# Editing a nanobody against an HPt domain

The nanobody covers a mostly helical surface, with a short loop at one side, on an HPt domain-containing protein from Fodinibius. All structures and binding outcomes here are computed, and none comes from an assay.

Target: MTDLSYLREIAMGDDSIVIEATEAFLENTPATIENIQKYYKDGEWQKLYKQAHKIKPNLKYMGMERAHELILDIEEQANTGKISDDLGDKISEFCSLNKQALKELSDKIEALKA

Starting nanobody: QVQLVESGGGLVQAGGSLRLSCAASGSIFSLNVMGWYRQAPGKQRELVAAITSGGTTNYADSVKGRFTISRDNAKNTVYLQMNSLKPGDTAVYYCNLFDVDSEGVRTYWGQGTQVTVSS

Structure prediction before any mutation:
């Protein structure tokens, strides 16, 4: 459910660029998903927007297509304040996908460093 | 925030040369890719050339042997030397920066500079 091929293409075979981008994602994403869940529960739409906006490009470069689709919707709803009844379910799915991605990317980055 | 400022575009006769420059203002990190894309009217934006912070280069087939990308890391500036220009090289040329830091990836684009090659 992750795909580093696009990132590797941009990096033109420079594994240092791929490793740094992937390590940044691994380091920051646990706190980001916690904040997204918290800000949704507290109705902090501006803070939710900022978290969604920040993580959005990273999901693209990790090849996380479904998570990227979800964050686009989360970001848009947070920006307008027009919250759908199913946004909570979308956030739950988003967090689950990111937790799975963290496991996958941890394995991939160990293979790159070997 | 980073801003990219392109310069060096203009009008030139076929067979002529131009040199594009793109300076990144602000802080960029040691791991990045800088490059040039171009877009002619009615066409999709296409990669022309890119160079990593480590000096690895890539060129579109249509420009190999005619264009040379280089960079000055101390000035955060990328250059595109364009020789043997053809009318088909006419386009808006955009500078691009793919920057990687501890916060993740960021991509920046310049405003574009027009290159026009007359026959």
């Amino acid at each position: 459910m992750t795909d580093l091929s696009y990132l590797r293409e941009i990096a033109m075979g420079d594994d240092s660029i791929v490793i740094e981008a992937t390590e940044a994602f691994l380091e920051n994403t646990p706190a980001t998903i916690e904040n997204i869940q918290k800000y949704y529960k507290d109705g902090e739409w501006q803070k939710l927007y900022k978290q969604a906006h920040k993580i959005k490009p990273n999901l693209k470069y990790m090849g996380m297509e479904r998570a990227h689709e979800l964050i686009l919707d989360i970001e848009e709803q947070a920006n307008t304040g027009k919250i759908s009844d199913d946004l909570g379910d979308k956030i739950s799915e988003f967090c689950s996908l990111n937790k799975q991605a963290l496991k996958e990317l941890s394995d991939k980055i160990e293979a790159l460093k070997a | 925030q980073v801003q990219l400022v392109e310069s060096g575009g203009g009008l030139v006769q076929a067979g002529g040369s131009l040199r594009l420059s793109c300076a990144a203002s602000g802080s960029i990190f040691s791991l990045n890719v800088m490059g040039w894309y171009r877009q002619a009217p009615g066409k999709q934006r296409e990669l022309v050339a890119a160079i990593t912070s480590g000096g690895t280069t890539n060129y579109a087939d249509s420009v190999k042997g005619r264009f040379t990308i280089s960079r000055d890391n101390a000035k955060n500036t990328v250059y595109l030397q364009m020789n043997s220009l053809k009318p088909g090289d006419t386009a808006v040329y955009y500078c691009n920066l793919f920057d990687v830091d501890s916060e993740g990836v960021r991509t920046y684009w310049g405003q574009g500079t027009q290159v026009t090659v007359s026959s």

Numbering runs sequentially along each chain, without an antibody scheme. Each mutant is made from, and compared with, the working design, the best so far. Edited residues always belong to the binder.

## Thr56Arg and Val105Ile

Thr56 in CDR2 grazes target Met12, while Val105 in CDR3 lies against target Ala21, Asn58 and Tyr61. What's the binding verdict on Thr56Arg with Val105Ile?

Favorable: stronger binding is predicted, and both edits enter the working design. Arg56 reaches the target's loop, hydrogen-bonding to the Met12 and Gly13 backbone and touching Met12 and Asp14. Ile105 keeps valine's contacts, including a backbone hydrogen bond to target Asn58. Either edit could be responsible.

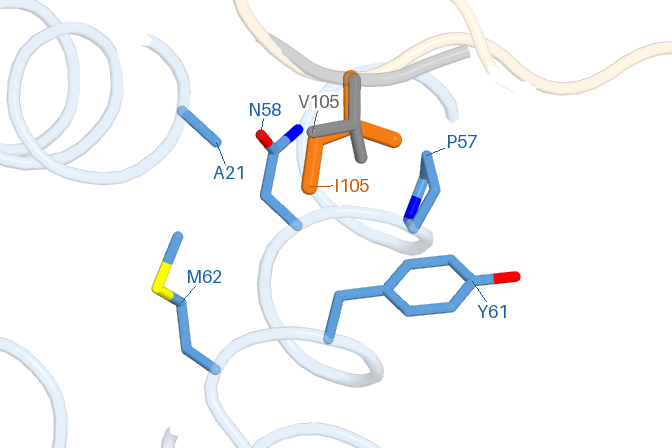
Val105Ile, with the old side chain gray, the new one orange, and target Ala21, Asn58 and Tyr61 blue. Throughout, dashed lines are the polar contacts of just the one model drawn; the text goes by what most predictions agree on, which may be fewer bonds.

## Thr52Asn

Thr52 in CDR2 rests on target Met12 and Ile17. Would you keep the Thr52Asn mutant or drop it?

Drop it; predicted binding suffers. Asparagine hydrogen-bonds to the backbone of target Ala11 but leaves Ile17, and binder Arg56 loses target Asp14. The new bond may not repay the lost packing.

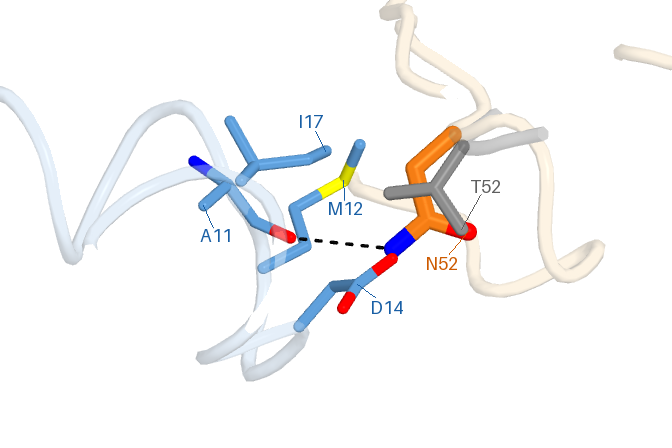
Thr52Asn beside target Ala11, Met12 and Ile17.

## Asn32Lys and Ile105Asp

Asn32 in CDR1 brushes target Ile17, and Ile105 sits against target Ala21, Asn58 and Tyr61. Is weaker binding predicted for Asn32Lys with Ile105Asp?

Yes, much weaker binding is predicted. The binder shifts, and although Lys32 forms a salt bridge with target Glu20, Asp105 gives up target Ala21 and Asn58, touching Pro57 and hydrogen-bonding to Tyr61. A charge in this largely nonpolar spot is a plausible cause, though the edits are not separated.

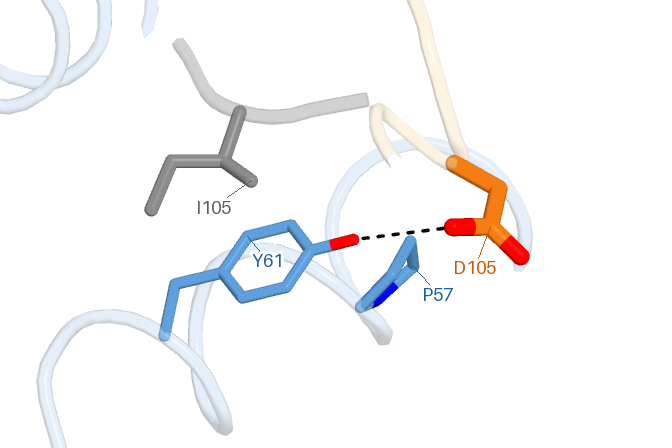
Ile105Asp near target Pro57 and Tyr61, with the old binder laid onto the new pose.

## Leu31His and Val100Trp

Leu31 in CDR1 covers target Ser16, Ile17 and Glu20, and Val100 in CDR3 meets target Glu20 and Ala21. What do Leu31His and Val100Trp do to computed affinity?

They sharply lower predicted affinity, and the binder cannot be reliably placed. Tryptophan may be too bulky against the helix, but histidine could also contribute.

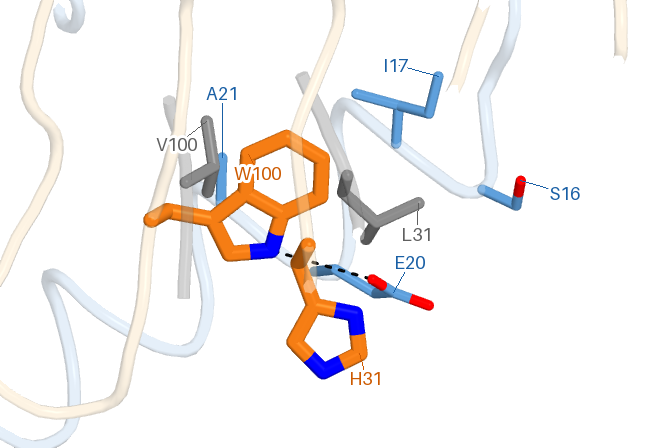
Leu31His and Val100Trp with target Ser16, Ile17, Glu20 and Ala21.

## Glu103Tyr and Ile105Phe

Glu103 in CDR3 forms a salt bridge with target Lys54, while Ile105 contacts target Ala21, Asn58 and Tyr61. Is the mutant with Glu103Tyr and Ile105Phe expected to keep, gain or lose binding?

It is expected to lose a great deal, and its position on the target is uncertain. Removing the charge pair, crowding position 105 with a ring, or both could explain this.

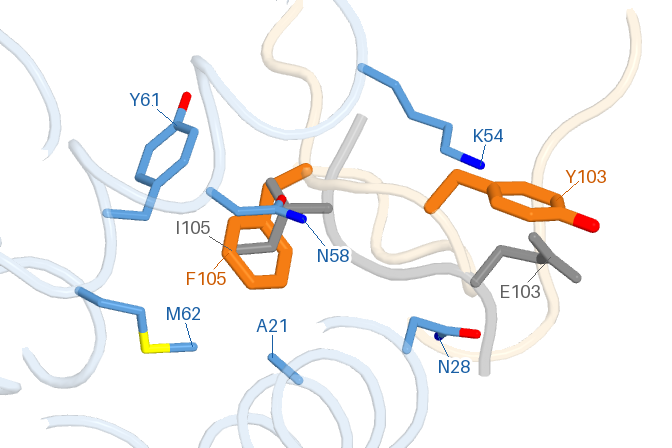
Glu103Tyr and Ile105Phe with target Ala21, Lys54, Asn58 and Tyr61.

## Phe98Val

Phe98 in CDR3 spans target Leu7, Ile10 and Tyr61. What's the verdict on Phe98Val?

Unfavorable: computed binding is weaker. Of these three, valine retains only Tyr61, and is probably too short to cover the hydrophobic patch.

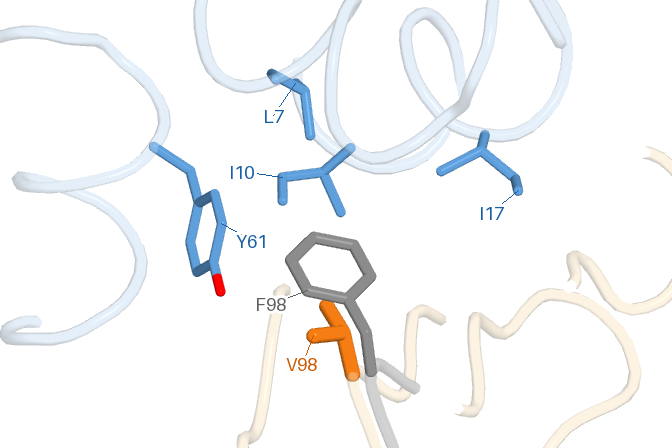
Phe98Val beside target Leu7, Ile10 and Tyr61.

## Arg56Tyr and Val100Ala

Arg56 holds the target's loop from Met12 to Asp14, and Val100 lies on target Glu20 and Ala21. Would you keep Arg56Tyr with Val100Ala?

Drop the pair; modelled binding falls steeply, and no dependable pose emerges. Tyrosine cannot offer arginine's several hydrogen-bond donors, and alanine may leave a gap, but their shares are unknown.

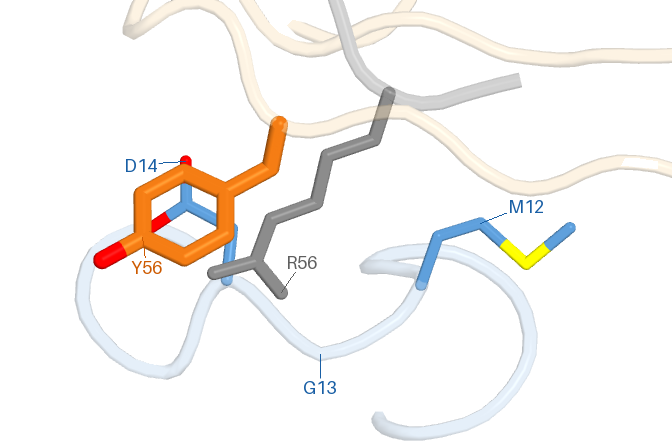
Arg56Tyr beside target Met12, Gly13 and Asp14.

## Val100Thr

Val100 presents its nonpolar side chain to target Glu20 and Ala21. Is the Val100Thr mutant predicted to bind less well than the working design?

Yes, far weaker binding is expected. Threonine keeps only Ala21, and binder Leu31 comes away from target Ile17. Since the shape scarcely changes, the likely cost is a hydroxyl where a methyl group used to pack.

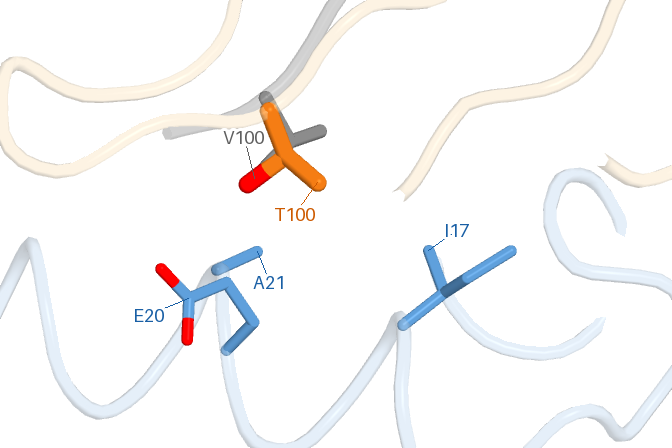
Val100Thr with target Ile17, Glu20 and Ala21.

## Val100Leu

The working design still has Val100 against target Glu20 and Ala21. What does Val100Leu do to modelled affinity?

It greatly lowers predicted affinity, leaving the binder's placement in doubt. Leucine is hydrophobic too, but it is longer and branches farther from the backbone, so shape probably matters here.

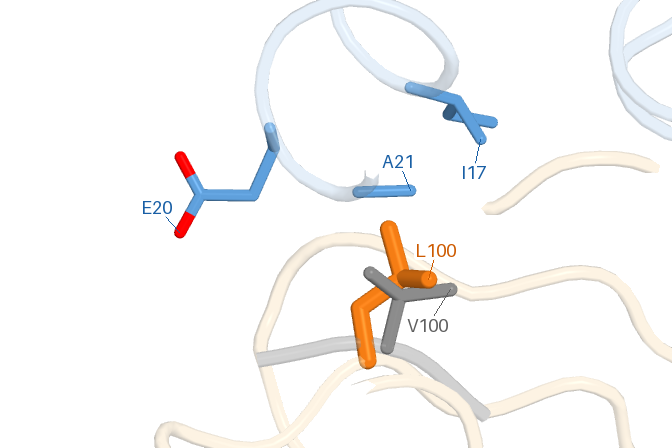
Val100Leu with target Ile17, Glu20 and Ala21.

## Ile105Asn

Ile105 nestles among target Ala21, Asn58 and Tyr61. Is Ile105Asn expected to keep, gain or lose binding?

It is predicted to lose heavily. Asparagine adds hydrogen bonds to target Asn58 and the Ala21 backbone, but binder Arg56 loses target Met12 and binder Val33 loses target Ile10. This site seems to prefer an aliphatic side chain even when polar partners are available.

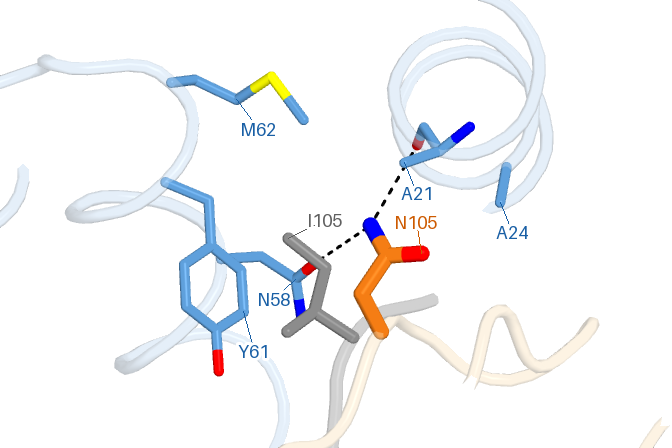
Ile105Asn among target Ala21, Asn58 and Tyr61.

## Val100Ile

Val100, touching target Glu20 and Ala21, branches right next to the backbone. What's the verdict on Val100Ile?

Unfavorable: weaker binding is predicted, though less drastically than with leucine or threonine. Isoleucine keeps both contacts and adds target Ile17. It shares valine's branching, but its extra carbon may strain a close fit.

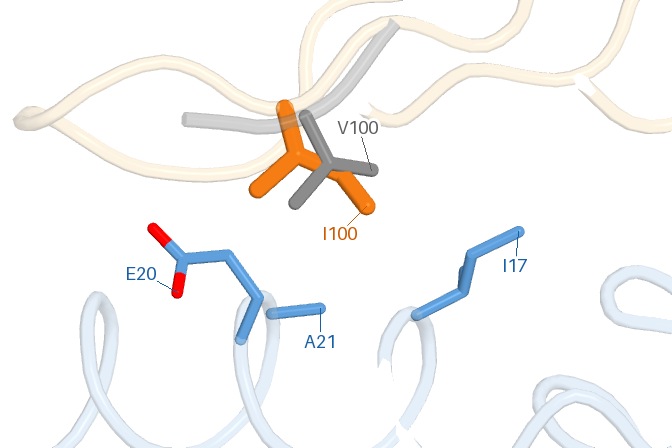
Val100Ile with target Ile17, Glu20 and Ala21.

## Phe98Leu

The Phe98 ring bridges target Leu7, Ile10 and Tyr61. Would you keep Phe98Leu or drop it?

Drop it; computed binding weakens. Like valine, leucine holds only Tyr61. Binder Ile105 picks up target Leu7, but this apparently cannot replace the ring's broad coverage.

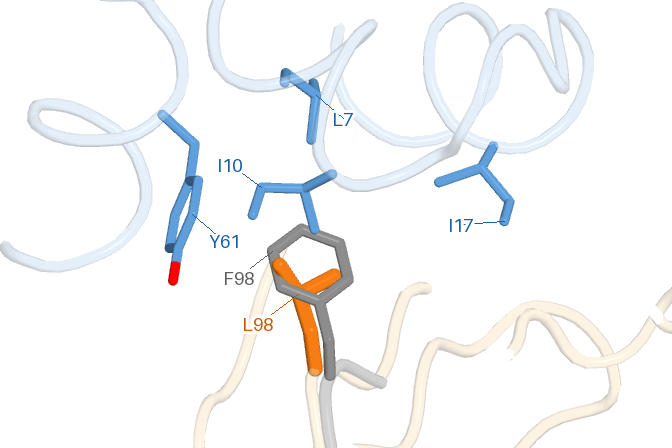
Phe98Leu beside target Leu7, Ile10 and Tyr61.

## Asp101Thr

Asp101 in CDR3 only skims target Glu20 and Ala24. Is weaker binding expected from Asp101Thr?

No, better binding is predicted, and the edit joins the working design. Threonine just brushes Ala24, and binder Ser102 loses a backbone hydrogen bond to target Glu20, so contacts do not explain the gain. Removing a negative charge near Glu20 may relieve repulsion.

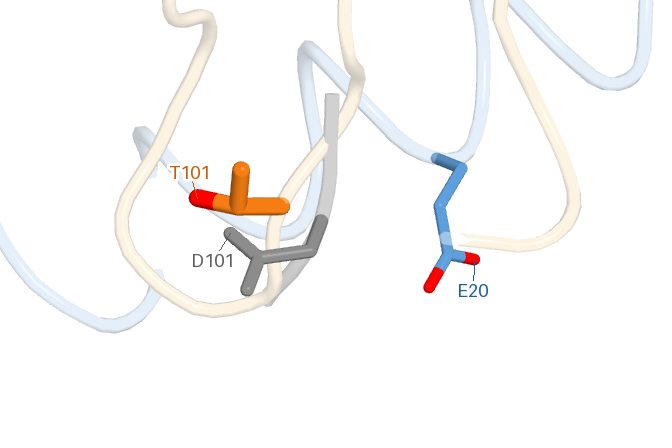
Asp101Thr near target Glu20.

## Asn32Asp and Phe98Tyr

Asn32 lightly touches target Ile17, and Phe98 covers target Leu7, Ile10 and Tyr61. What do Asn32Asp and Phe98Tyr do to computed affinity?

They lower predicted affinity severely. Asp32 remains at the margin, while Tyr98 keeps only Ile10. The hydroxyl may suit the hydrophobic patch poorly, or the new acid may repel target Glu20; the pair cannot distinguish these.

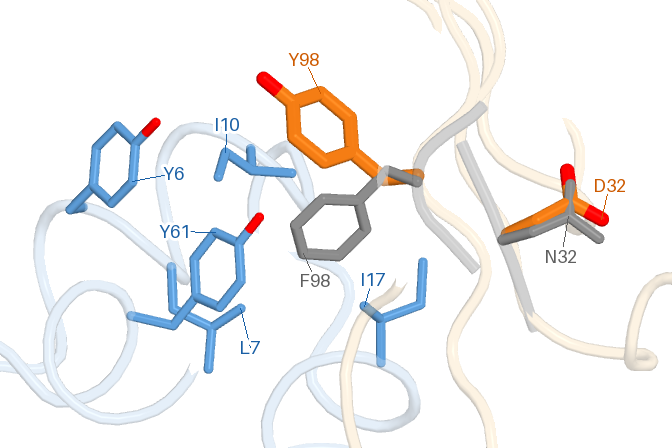
Asn32Asp and Phe98Tyr with target Leu7, Ile10, Ile17 and Tyr61.

## Thr107Glu

Thr107 in CDR3 leans on target Tyr61. Is Thr107Glu expected to keep, gain or lose binding?

It is expected to gain, and is carried into the working design. Glutamate stays against Tyr61, hydrogen-bonds to it, and forms a salt bridge with target Lys60. Its length and charge probably let it add polar contacts without sacrificing packing.

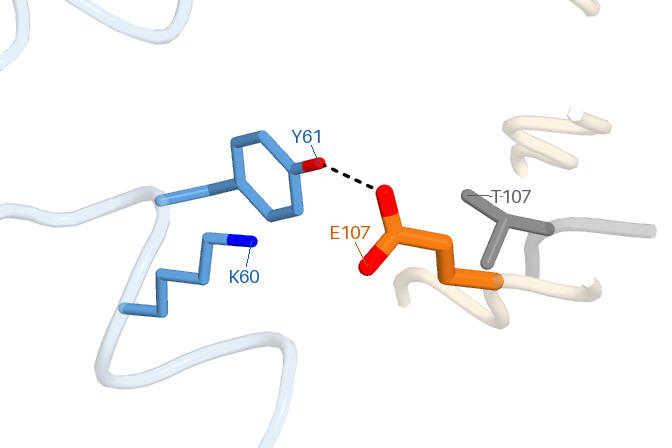
Thr107Glu beside target Lys60 and Tyr61.

## Thr52Asn and Asn58Lys

In CDR2, Thr52 touches target Met12 and Ile17, and the binder's own Asn58 also touches target Met12. What's the verdict on Thr52Asn with Asn58Lys?

Indifferent: no real change is predicted, so the working design stands. Asn52 again trades target Ile17 for a backbone hydrogen bond to Ala11, and Lys58 stays on Met12. Lysine may offset the earlier cost of Thr52Asn, but the working design has also changed since then.

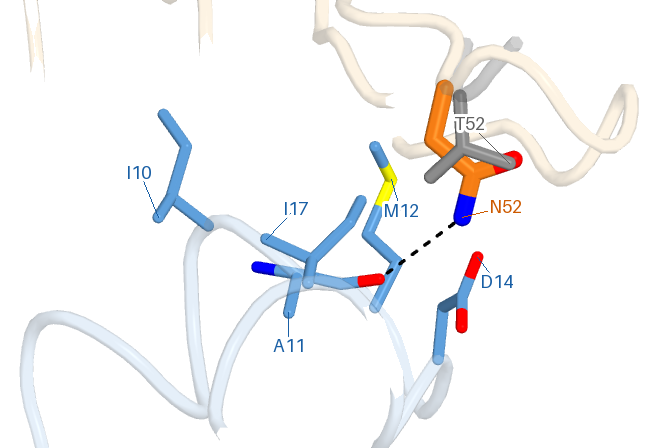
Thr52Asn with target Ala11, Met12 and Ile17.

## What the target wants

The best design carries Thr56Arg, Asp101Thr, Val105Ile and Thr107Glu. It is predicted to bind far better than the starting nanobody, with a confidently modelled interface.

Final nanobody: QVQLVESGGGLVQAGGSLRLSCAASGSIFSLNVMGWYRQAPGKQRELVAAITSGGRTNYADSVKGRFTISRDNAKNTVYLQMNSLKPGDTAVYYCNLFDVTSEGIREYWGQGTQVTVSS

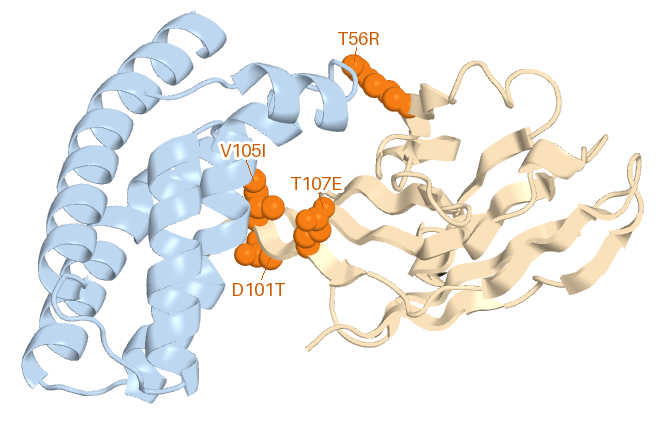
The final complex, with the target pale blue, the binder pale orange, and side chains that differ from the start as orange spheres.

The predictions favor a closely fitted hydrophobic center in the binder's CDR3: phenylalanine at 98 over target Leu7, Ile10 and Tyr61, valine at 100 against target Glu20 and Ala21, and isoleucine at 105 among target Ala21, Asn58 and Tyr61. Binder Leu31, Val33 and Thr52 extend the packing over target Ile10, Met12 and Ile17.

Around that center, they favor glutamate at binder position 107 for target Lys60 and Tyr61, and neutral threonine over aspartate at 101. Arginine at 56 suits the target's loop backbone, though its benefit is seen only together with Ile105.

They disfavor smaller side chains at 98, polar ones at 105, and even close relatives of valine at 100. Against this target, new hydrogen bonds and salt bridges appear most useful when they leave the packing intact.